# Recognition of a halobacterial nucleotidyltransferase by a nanobody

Target, a nucleotidyltransferase from Halobacteria: MALESRYLAVVRTLTERLPEHLEWALTGSTAFALQGVPVEPNDVDVQTTEDGAYGIADRFPESVVDPVPFEEGDRIRSHFGALERRGVRVEIMGAVQKRDADGTWELPVDVAAHRTFAMADGTRVPVLSLEYEAKAYERLGRSERAKLLCEYAETDSA

Starting binder, a 124-residue nanobody: EVQLLESGGGEVQPGGSLRLSCAASGFTISTYYVSWYRQAPGKQREWVSIIKHDGRIEYAESVKGRFTISRDNAKNTLYLQMSSLRAEDTAVYYCARALHTFFYDPNDLGFFYWGQGTLVTVKP

Modelled complex:
Amino acid sequence: MALESRYLAVVRTLTERLPEHLEWALTGSTAFALQGVPVEPNDVDVQTTEDGAYGIADRFPESVVDPVPFEEGDRIRSHFGALERRGVRVEIMGAVQKRDADGTWELPVDVAAHRTFAMADGTRVPVLSLEYEAKAYERLGRSERAKLLCEYAETDSA
Amino acid sequence: EVQLLESGGGEVQPGGSLRLSCAASGFTISTYYVSWYRQAPGKQREWVSIIKHDGRIEYAESVKGRFTISRDNAKNTLYLQMSSLRAEDTAVYYCARALHTFFYDPNDLGFFYWGQGTLVTVKP
């Protein structure tokens, strides 16, 4: 499946403006599509560290549409912000934590430990690995999504 | 602080109409998935309708053709226009914002901010 050109343009801008030392990776449907999963992207999603969320927003001040501090829901919390570029929403989630069934918050995601790289028209793009994502969705109880991601994780080539 | 405040509930005769409102604060309504849910006595909370940040709209089959979701971005307010109301539409109606578009799943209620609800009663 081909990624729509406006999504590709946004992804390229992120890779061009964000330093590799900033710990970030694409997640969600765009990241899945870049890794060969047959899904249709609906926006661009980024996971990063707490400081990374600030760093991304600071590098795109003209694009910020939702500068938010720490947000905590029942099942997930993060330092959350949003950009808009070329009509594409970019969600930024810093230091994402998910709540376990016993009510305990897991440690913030270690993005650098779980990211790999996918190619988008010759550009290396950091993405959370499908293996990690499948486990993350399984922990959320979203078994059909987890199974789909697991199937495509076995075809991943580094 | 994210807040959602529903209003417009009340009693109505079968075949009647009501318009529900949900005033949002602490976020910009047009940049999120916002939805209506309802909960009849003794039943699970069920999805009614959603309007996505890009304007795409979906309805539950049980309300399609009778209910219309809309938003007024200038007032930061979500609406549900209900018509041809039936006894089975009696429920507390909730406004909801998805926490993230990334984690959105209409069946996973833990990934939403919720309003307090407004009661709609369709008389027998």
């Amino acid at each position: 499946m081909a990624l729509e050109s406006r999504y590709l343009a946004v992804v390229r801008t992120l890779t061009e403006r964000l330093p590799e030392h900033l710990e970030w990776a694409l997640t969600g449907s765009t990241a899945f599509a870049l890794q060969g999963v047959p899904v249709e992207p609906n926006d661009v999603d980024v996971q990063t560290t707490e400081d990374g969320a600030y760093g991304i927003a600071d590098r795109f001040p003209e694009s910020v549409v939702d500068p938010v501090p720490f947000e905590e829901g029942d099942r997930i919390r993060s330092h959350f912000g949003a950009l808009e570029r070329r009509g594409v929403r970019v969600e930024i989630m810093g230091a994402v934590q998910k709540r376990d069934a016993d009510g305990t918050w897991e440690l913030p995601v270690d993005v650098a430990a779980h990211r790999t790289f996918a190619m988008a028209d010759g550009t290396r793009v950091p993405v959370l690995s499908l293996e990690y994502e499948a486990k993350a969705y399984e922990r959320l109880g979203r078994s059909e999504r987890a199974k789909l991601l697991c199937e495509y994780a076995e075809t991943d080539s580094a | 602080e994210v807040q959602l405040l529903e209003s417009g509930g009340g009693e109505v005769q079968p075949g009647g109409s009501l318009r529900l409102s949900c005033a949002a604060s602490g976020f910009t309504i047009s940049t999120y998935y916002v939805s209506w849910y309802r909960q009849a006595p003794g039943k699970q909370r069920e999805w009614v309708s959603i309007i996505k940040h890009d304007g795409r709209i979906e309805y539950a089959e049980s309300v399609k053709g009778r209910f219309t979701i809309s938003r007024d971005n200038a007032k930061n307010t979500l609406y549900l226009q209900m018509s041809s109301l039936r006894a089975e539409d009696t429920a507390v109606y909730y406004c909801a914002r998805a926490l993230h578009t990334f984690f959105y799943d209409p069946n996973d209620l833990g990934f939403f901010y919720w309003g307090q609800g407004t009661l709609v009663t369709v008389k027998p």

Residues are numbered sequentially along each chain, without an antibody numbering scheme. All structures and binding outcomes here were computed, and none was measured in an experiment.

The site lay mostly on the target's strands and neighbouring loops. Ile76, Phe80, Met93 and the helical Leu140 offered nonpolar surface, accompanied by the acids Asp43, Asp66, Glu71 and Glu91 and the basic Arg75, Arg89 and Arg142.

The starting binder engaged it chiefly through CDR3, its third antigen-binding loop. Binder His100, Phe102, Phe103 and Phe111 supplied packing, while Thr101 hydrogen-bonded to target Asp43 and Glu91. Salt bridges joined binder Arg97 to target Glu71, and binder Asp108 to target Arg75 and Arg142. Each trial was built on the running best, initially this design, and compared with it.

## CDR1, CDR2 and the base of CDR3

The first trial made H53Y in CDR2, and the ranking was essentially unchanged. Histidine had rested against target Arg89. The longer tyrosine kept that contact, reached target Asp43 and hydrogen-bonded to the backbone of Asn42. These additions brought no evident benefit, and the edit was not kept.

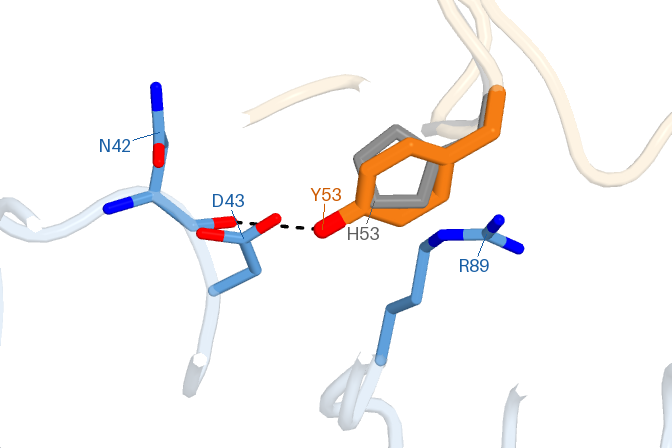
H53Y beside target Asn42, Asp43 and Arg89, with the old side chain in gray, the new one in orange and target residues in blue. Throughout, dashed lines are the polar contacts of just the one model drawn; some don't hold up in repeat predictions, and the text doesn't count them.

With R97P/Y113F, at opposite ends of CDR3, the modelled interface deteriorated sharply, and the binder could not be placed reliably. Binder Arg97 had paired with target Glu71, whereas Tyr113 had only grazed target Glu71 and Glu72. Proline removes the charge and constrains the backbone, which made it the likelier cause, although the edits were not tested apart.

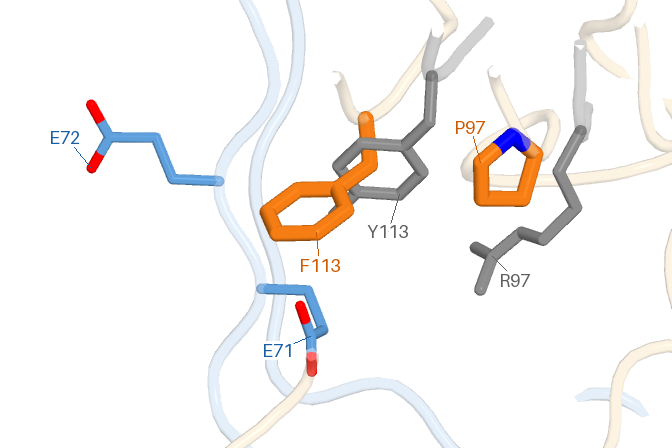
R97P/Y113F near target Glu71 and Glu72.

Y33N/F103Y, spanning CDR1 and CDR3, left predicted affinity about level. Binder Tyr33 had brushed target Asn42, and asparagine found no consistent partner. Binder Tyr103 preserved the phenylalanine's packing against target Ile76, Lys98 and Leu140 and its backbone hydrogen bond to Arg142, while adding contact with Tyr137. The edits might each have been neutral or might have cancelled, and neither was retained.

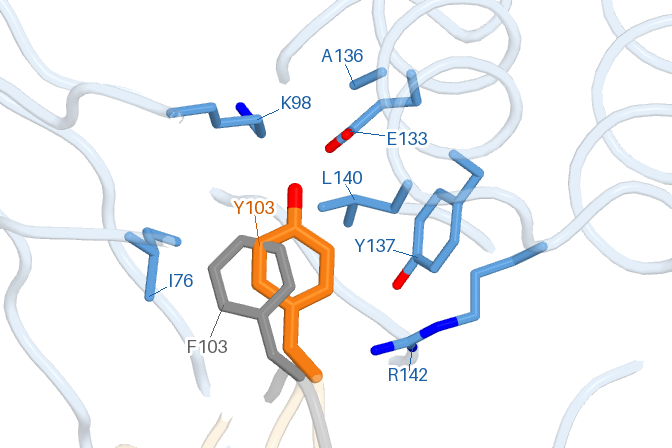
F103Y among target Ile76, Lys98, Tyr137, Leu140 and Arg142.

The predicted effect of L99E, early in CDR3, was neutral. Leucine had made glancing contact with target Gly73, Ile76 and Phe80, and glutamate lay just as loosely by Gly73, Asp74 and Phe80. Binder Arg56 gained a hydrogen bond to target Asn42, but the new carboxylate formed no salt bridge. Leucine stayed.

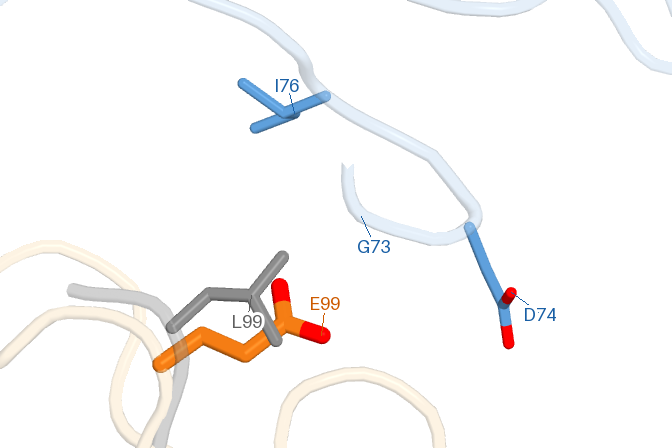
L99E beside target Gly73, Asp74 and Ile76.

D108S, later in CDR3, ranked worse. The aspartate had bridged target Arg75 and Arg142, a role that a short, uncharged serine is poorly equipped to fill. Lost charge complementarity was the natural inference, though the variant yielded no dependable bound structure to confirm it.

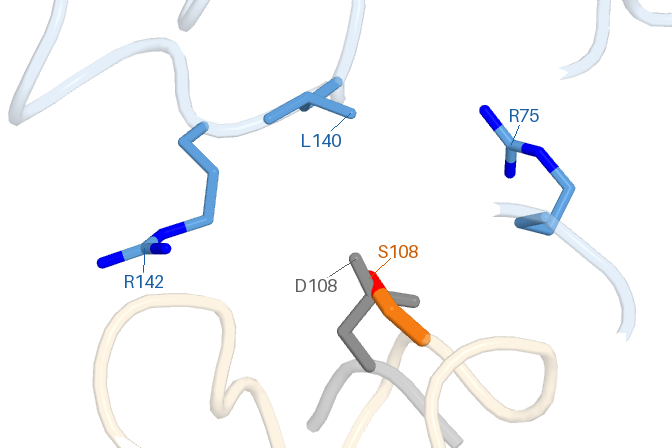
D108S with target Arg75, Leu140 and Arg142.

After Y33L in CDR1, the modelled interaction became weaker and the binder's placement uncertain. The tyrosine's marginal contact with target Asn42 did not explain this result. The starting design remained the running best.

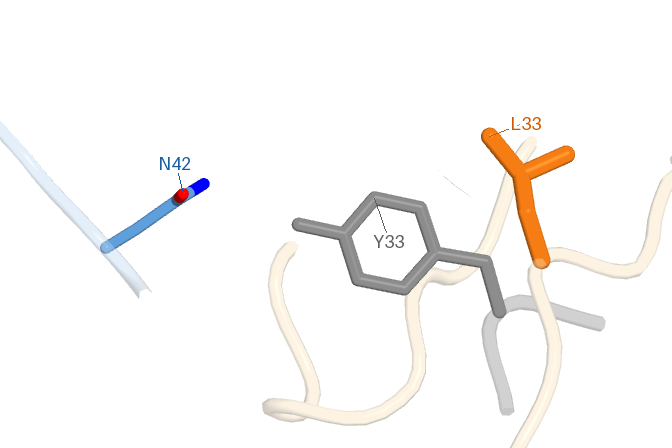
Y33L next to target Asn42.

## CDR3 across the strands and the arginine pair

H100G/T101S trimmed adjacent CDR3 side chains and ranked about the same. Binder His100 had lain against target Ile76, Phe80 and Met93, packing that glycine largely gave up. Serine preserved the threonine's hydrogen bonds to target Asp43 and Glu91, consistent with their shared hydroxyl group. New contacts elsewhere, including binder Phe103 against target Met93, may have compensated for the missing ring. The pair was not kept.

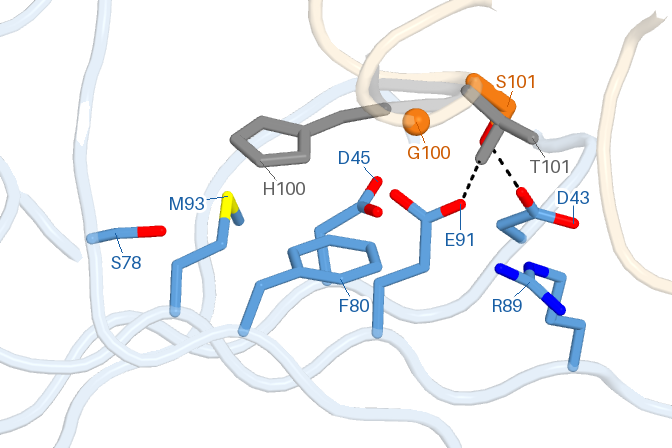
H100G/T101S facing target Asp43, Phe80, Glu91 and Met93.

Predicted affinity was much lower for R97Y/D108A. The edits removed the binder charges that had paired with target Glu71, Arg75 and Arg142, and no trustworthy binding arrangement emerged. The result fitted an anchoring role for those salt bridges without showing how the loss was shared.

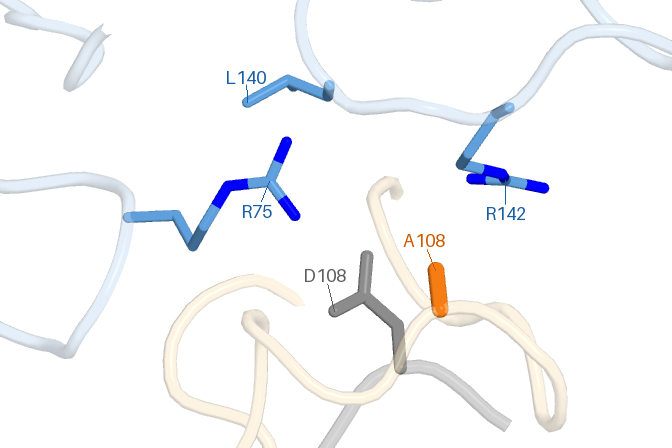
D108A near target Arg75, Leu140 and Arg142.

With H100S/F103Y, the modelled interface improved. Binder Ser100 kept contact with target Phe80 but released Ile76 and Met93. Binder Tyr103 retained the old ring's contacts, reached target Met93 and hydrogen-bonded to Gln47, a bond absent from the Y33N/F103Y variant. A smaller residue at position 100 may have let the loop settle so that the tyrosine could reach this partner, but neither edit could be credited alone. Both entered the running best.

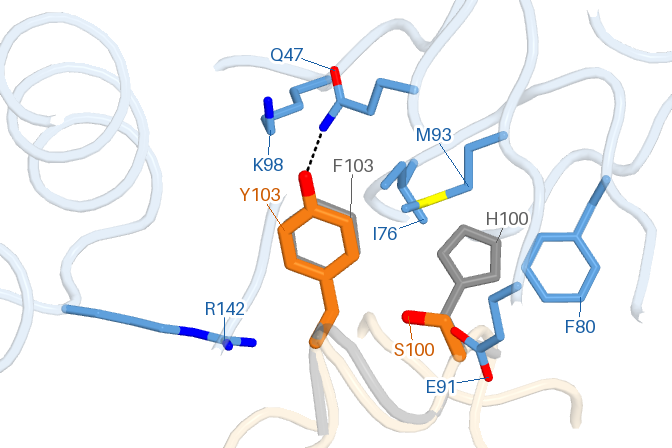
H100S/F103Y with target Gln47, Ile76, Phe80, Met93 and Lys98.

D108F/F111V had a negative predicted effect. Binder Phe108 made no lasting contact in place of the salt bridges to target Arg75 and Arg142. Binder Phe111 had covered target Arg75, Ile76 and Leu140, whereas the smaller valine only skimmed Gly73. The binder shifted, and new hydrogen bonds to target Asn42 and Asp43 apparently failed to make up for the lost charge and packing. The edits were discarded.

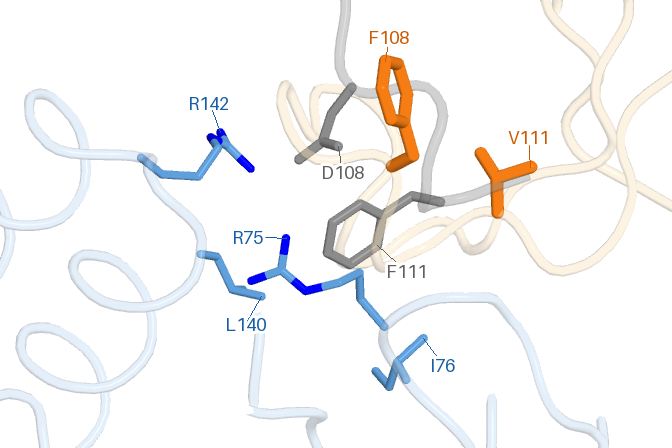
D108F/F111V beside target Arg75, Ile76, Leu140 and Arg142.

## The central stretch of CDR3

L99Y made the modelled interaction stronger. In the running best, leucine had contacted target Gly73 and Ile76. Tyrosine lay against target Glu71, Ile76 and Phe80 and hydrogen-bonded to the backbones of Glu71 and Ser78, as well as to the Ser78 side chain. Its rigid ring probably suited the site by covering nonpolar surface while delivering a hydroxyl to the strands, a combination that neither leucine nor glutamate offered. The edit was carried forward.

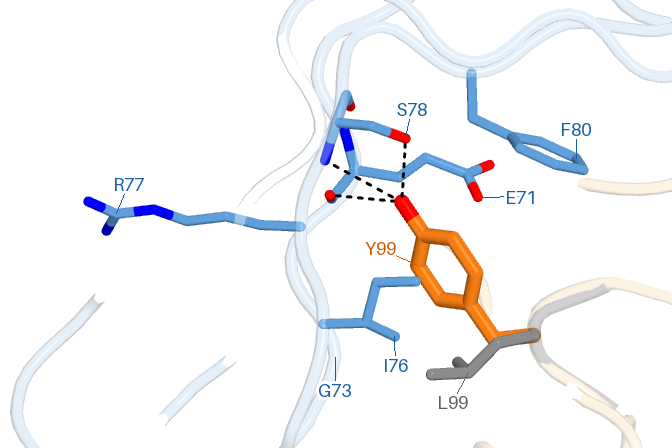
L99Y among target Glu71, Gly73, Ile76, Ser78 and Phe80.

Predicted affinity was higher after F102L. The binder's phenylalanine had touched target Thr27, Gly28, Phe32, Asp45 and Tyr137, while leucine settled against Thr27, Asp45 and Met93. Nearby, binder Tyr103 gained contact with target Tyr137, and binder Asp105 formed a salt bridge with target Arg142. The smaller side chain may have allowed a better fit for the loop as a whole, and it joined the running best.

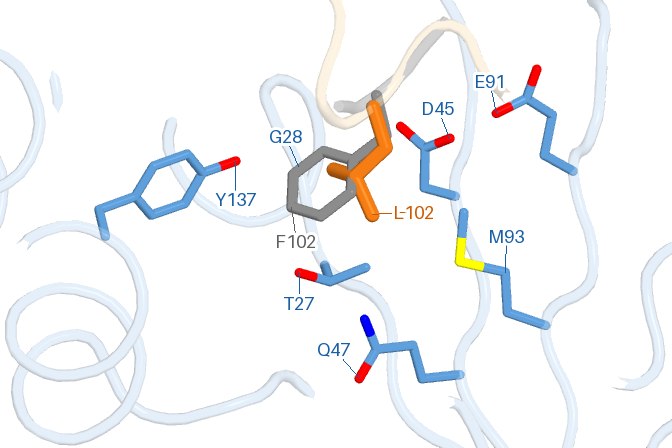
F102L with target Thr27, Gly28, Asp45, Met93 and Tyr137.

T101D/Y103F ranked worse. Binder Asp101 gained a salt bridge to target Arg89, but put negative charge beside Asp43 and Glu91, the acids to which threonine had hydrogen-bonded. Binder Phe103 lacked the tyrosine's hydrogen bond to target Gln47 and its contact with Tyr137. Repulsion, the missing hydroxyl or both could have been responsible.

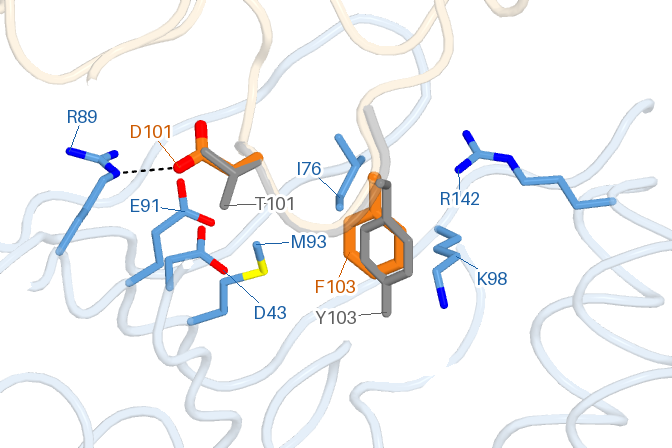
T101D/Y103F near target Asp43, Ile76, Arg89, Glu91 and Lys98.

The single edit Y103W weakened the modelled interaction. Tryptophan touched the same target residues in its packing and kept the backbone hydrogen bond to Arg142, but lost the bond to Gln47. Binder Leu102 also drew away from target Thr27. A larger ring seemed a poor substitute for a well-placed hydroxyl, and tyrosine stayed.

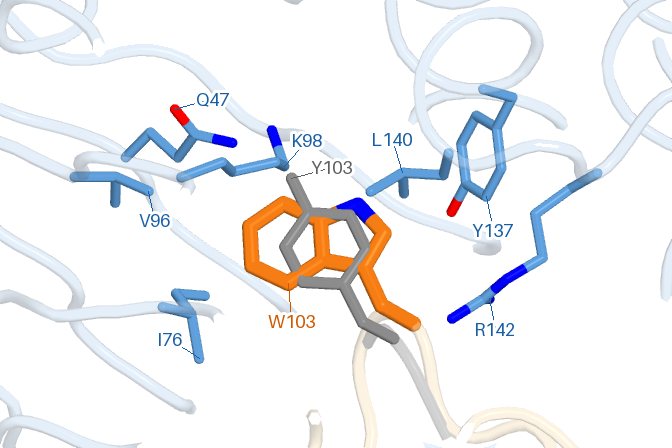
Y103W among target Gln47, Ile76, Lys98, Tyr137 and Leu140.

## The flanks around target Arg75 and Arg89

For H53Y/D108Q, predicted affinity was lower. Binder Tyr53 again added contacts with target Asn42 and Asp43. Binder Gln108 offered a hydrogen bond to target Arg75 in place of the aspartate's salt bridges, and binder Tyr103 lost its backbone bond to target Arg142. Because H53Y alone had been neutral in the starting design, the missing charge was the more plausible cause.

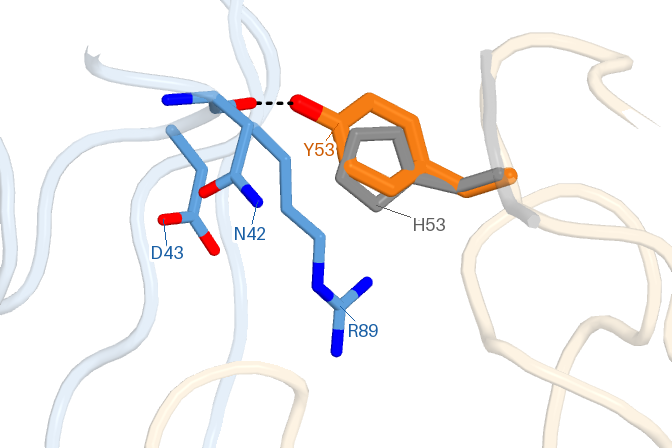
H53Y facing target Asn42, Asp43 and Arg89.

D108Q/G110Y ranked far worse. Binder Gln108 formed no salt bridges and scarcely reached target Gly141. Binder Gly110 had shared a backbone-to-backbone hydrogen bond with target Arg75, which tyrosine exchanged for packing against Asp74 and Arg75. Binder Tyr103 also lost contact with target Lys98 and its backbone bond to Arg142. The larger decline than in the preceding trial suggested that bulk at position 110 carried its own cost.

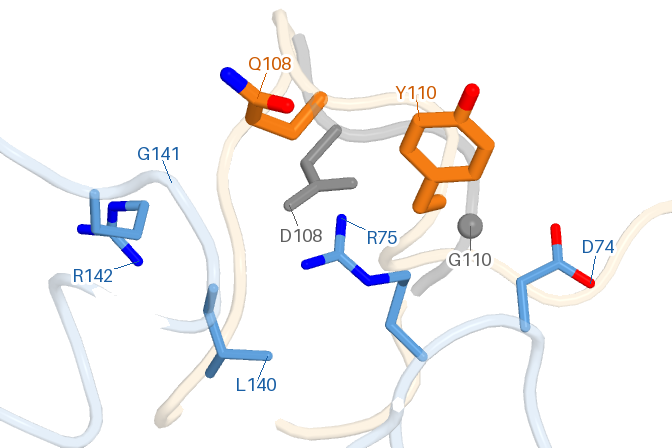
D108Q/G110Y beside target Asp74, Arg75, Gly141 and Arg142.

With L102H/G110M, the modelled interface deteriorated greatly. Binder His102 kept the leucine's partners and added target Gly28 and Tyr137, while binder Tyr103 lost contact with the latter. Binder Met110, like tyrosine before it, leaned on target Asp74 and Arg75 without the backbone hydrogen bond. This again suggested that glycine let the main chains approach closely, though a polar ring at position 102 might also have hurt. The running best was unchanged.

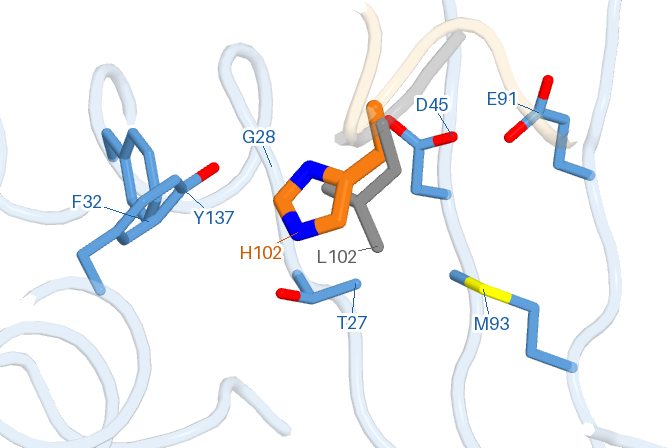
L102H with target Thr27, Gly28, Asp45, Met93 and Tyr137.

Y32R/H53Y, in CDR1 and CDR2, had a positive predicted effect. Binder Tyr32 had hydrogen-bonded to target Asp66. Arginine preserved the packing against target Asp66 and Phe80 and formed salt bridges with Asp66 and Glu71, apparently outweighing its closeness to the like-charged Arg89. Binder Tyr53 simply rested on target Arg89, as histidine had. Elsewhere, binder Leu102 gained a backbone hydrogen bond to target Glu91, while binder Tyr33 lost its bond to target Asn42. The contacts pointed to Y32R, but it was never tested alone, and both edits were kept.

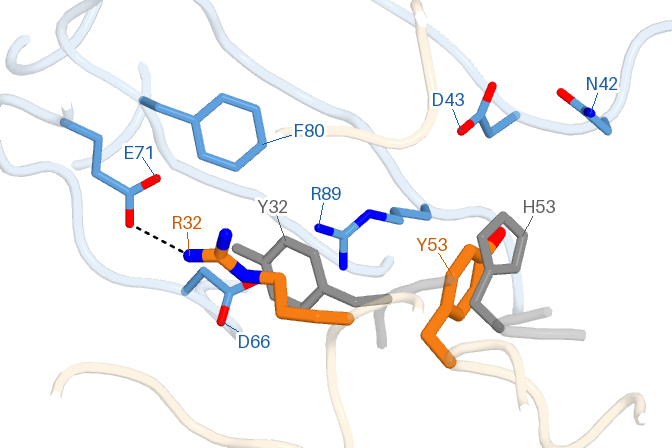
Y32R/H53Y near target Asn42, Asp66, Glu71, Phe80 and Arg89.

## The whole interface

The overall best design carried Y32R/H53Y/L99Y/H100S/F102L/F103Y. It ranked far better than the start, and its interface was predicted with confidence.

Its sequence was: EVQLLESGGGEVQPGGSLRLSCAASGFTISTRYVSWYRQAPGKQREWVSIIKYDGRIEYAESVKGRFTISRDNAKNTLYLQMSSLRAEDTAVYYCARAYSTLYYDPNDLGFFYWGQGTLVTVKP

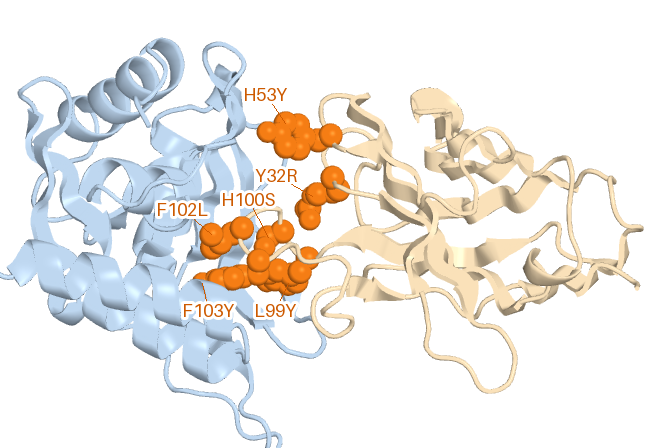
The final complex, with the target in pale blue, the binder in pale orange and side chains that differ from the start as orange spheres.

The predictions favored a binder that matched the target's charges locally. That meant arginine at positions 32 and 97, facing the acidic patch of target Asp66 and Glu71, and aspartate at 108, facing target Arg75 and Arg142. Every variant that removed the charge at binder position 97 or 108 ranked worse.

Within CDR3, they favored tyrosine at 99 and 103, where the rings could pack while hydrogen-bonding to target Ser78 and Gln47, respectively. Between these, modest side chains suited the site: serine at 100, a neutral hydroxyl at 101 for target Asp43 and Glu91, and leucine at 102. Binder Gly110 supplied backbone pairing with target Arg75, and binder Phe111 covered target Ile76 and Leu140. Position 53 tolerated either histidine or tyrosine.

Single edits argued against leucine at binder position 33, tryptophan at 103 and serine at 108. On the less direct evidence of paired edits, the predictions also disfavored an acid at 101, a bulky side chain at 110 and loss of the ring at 111.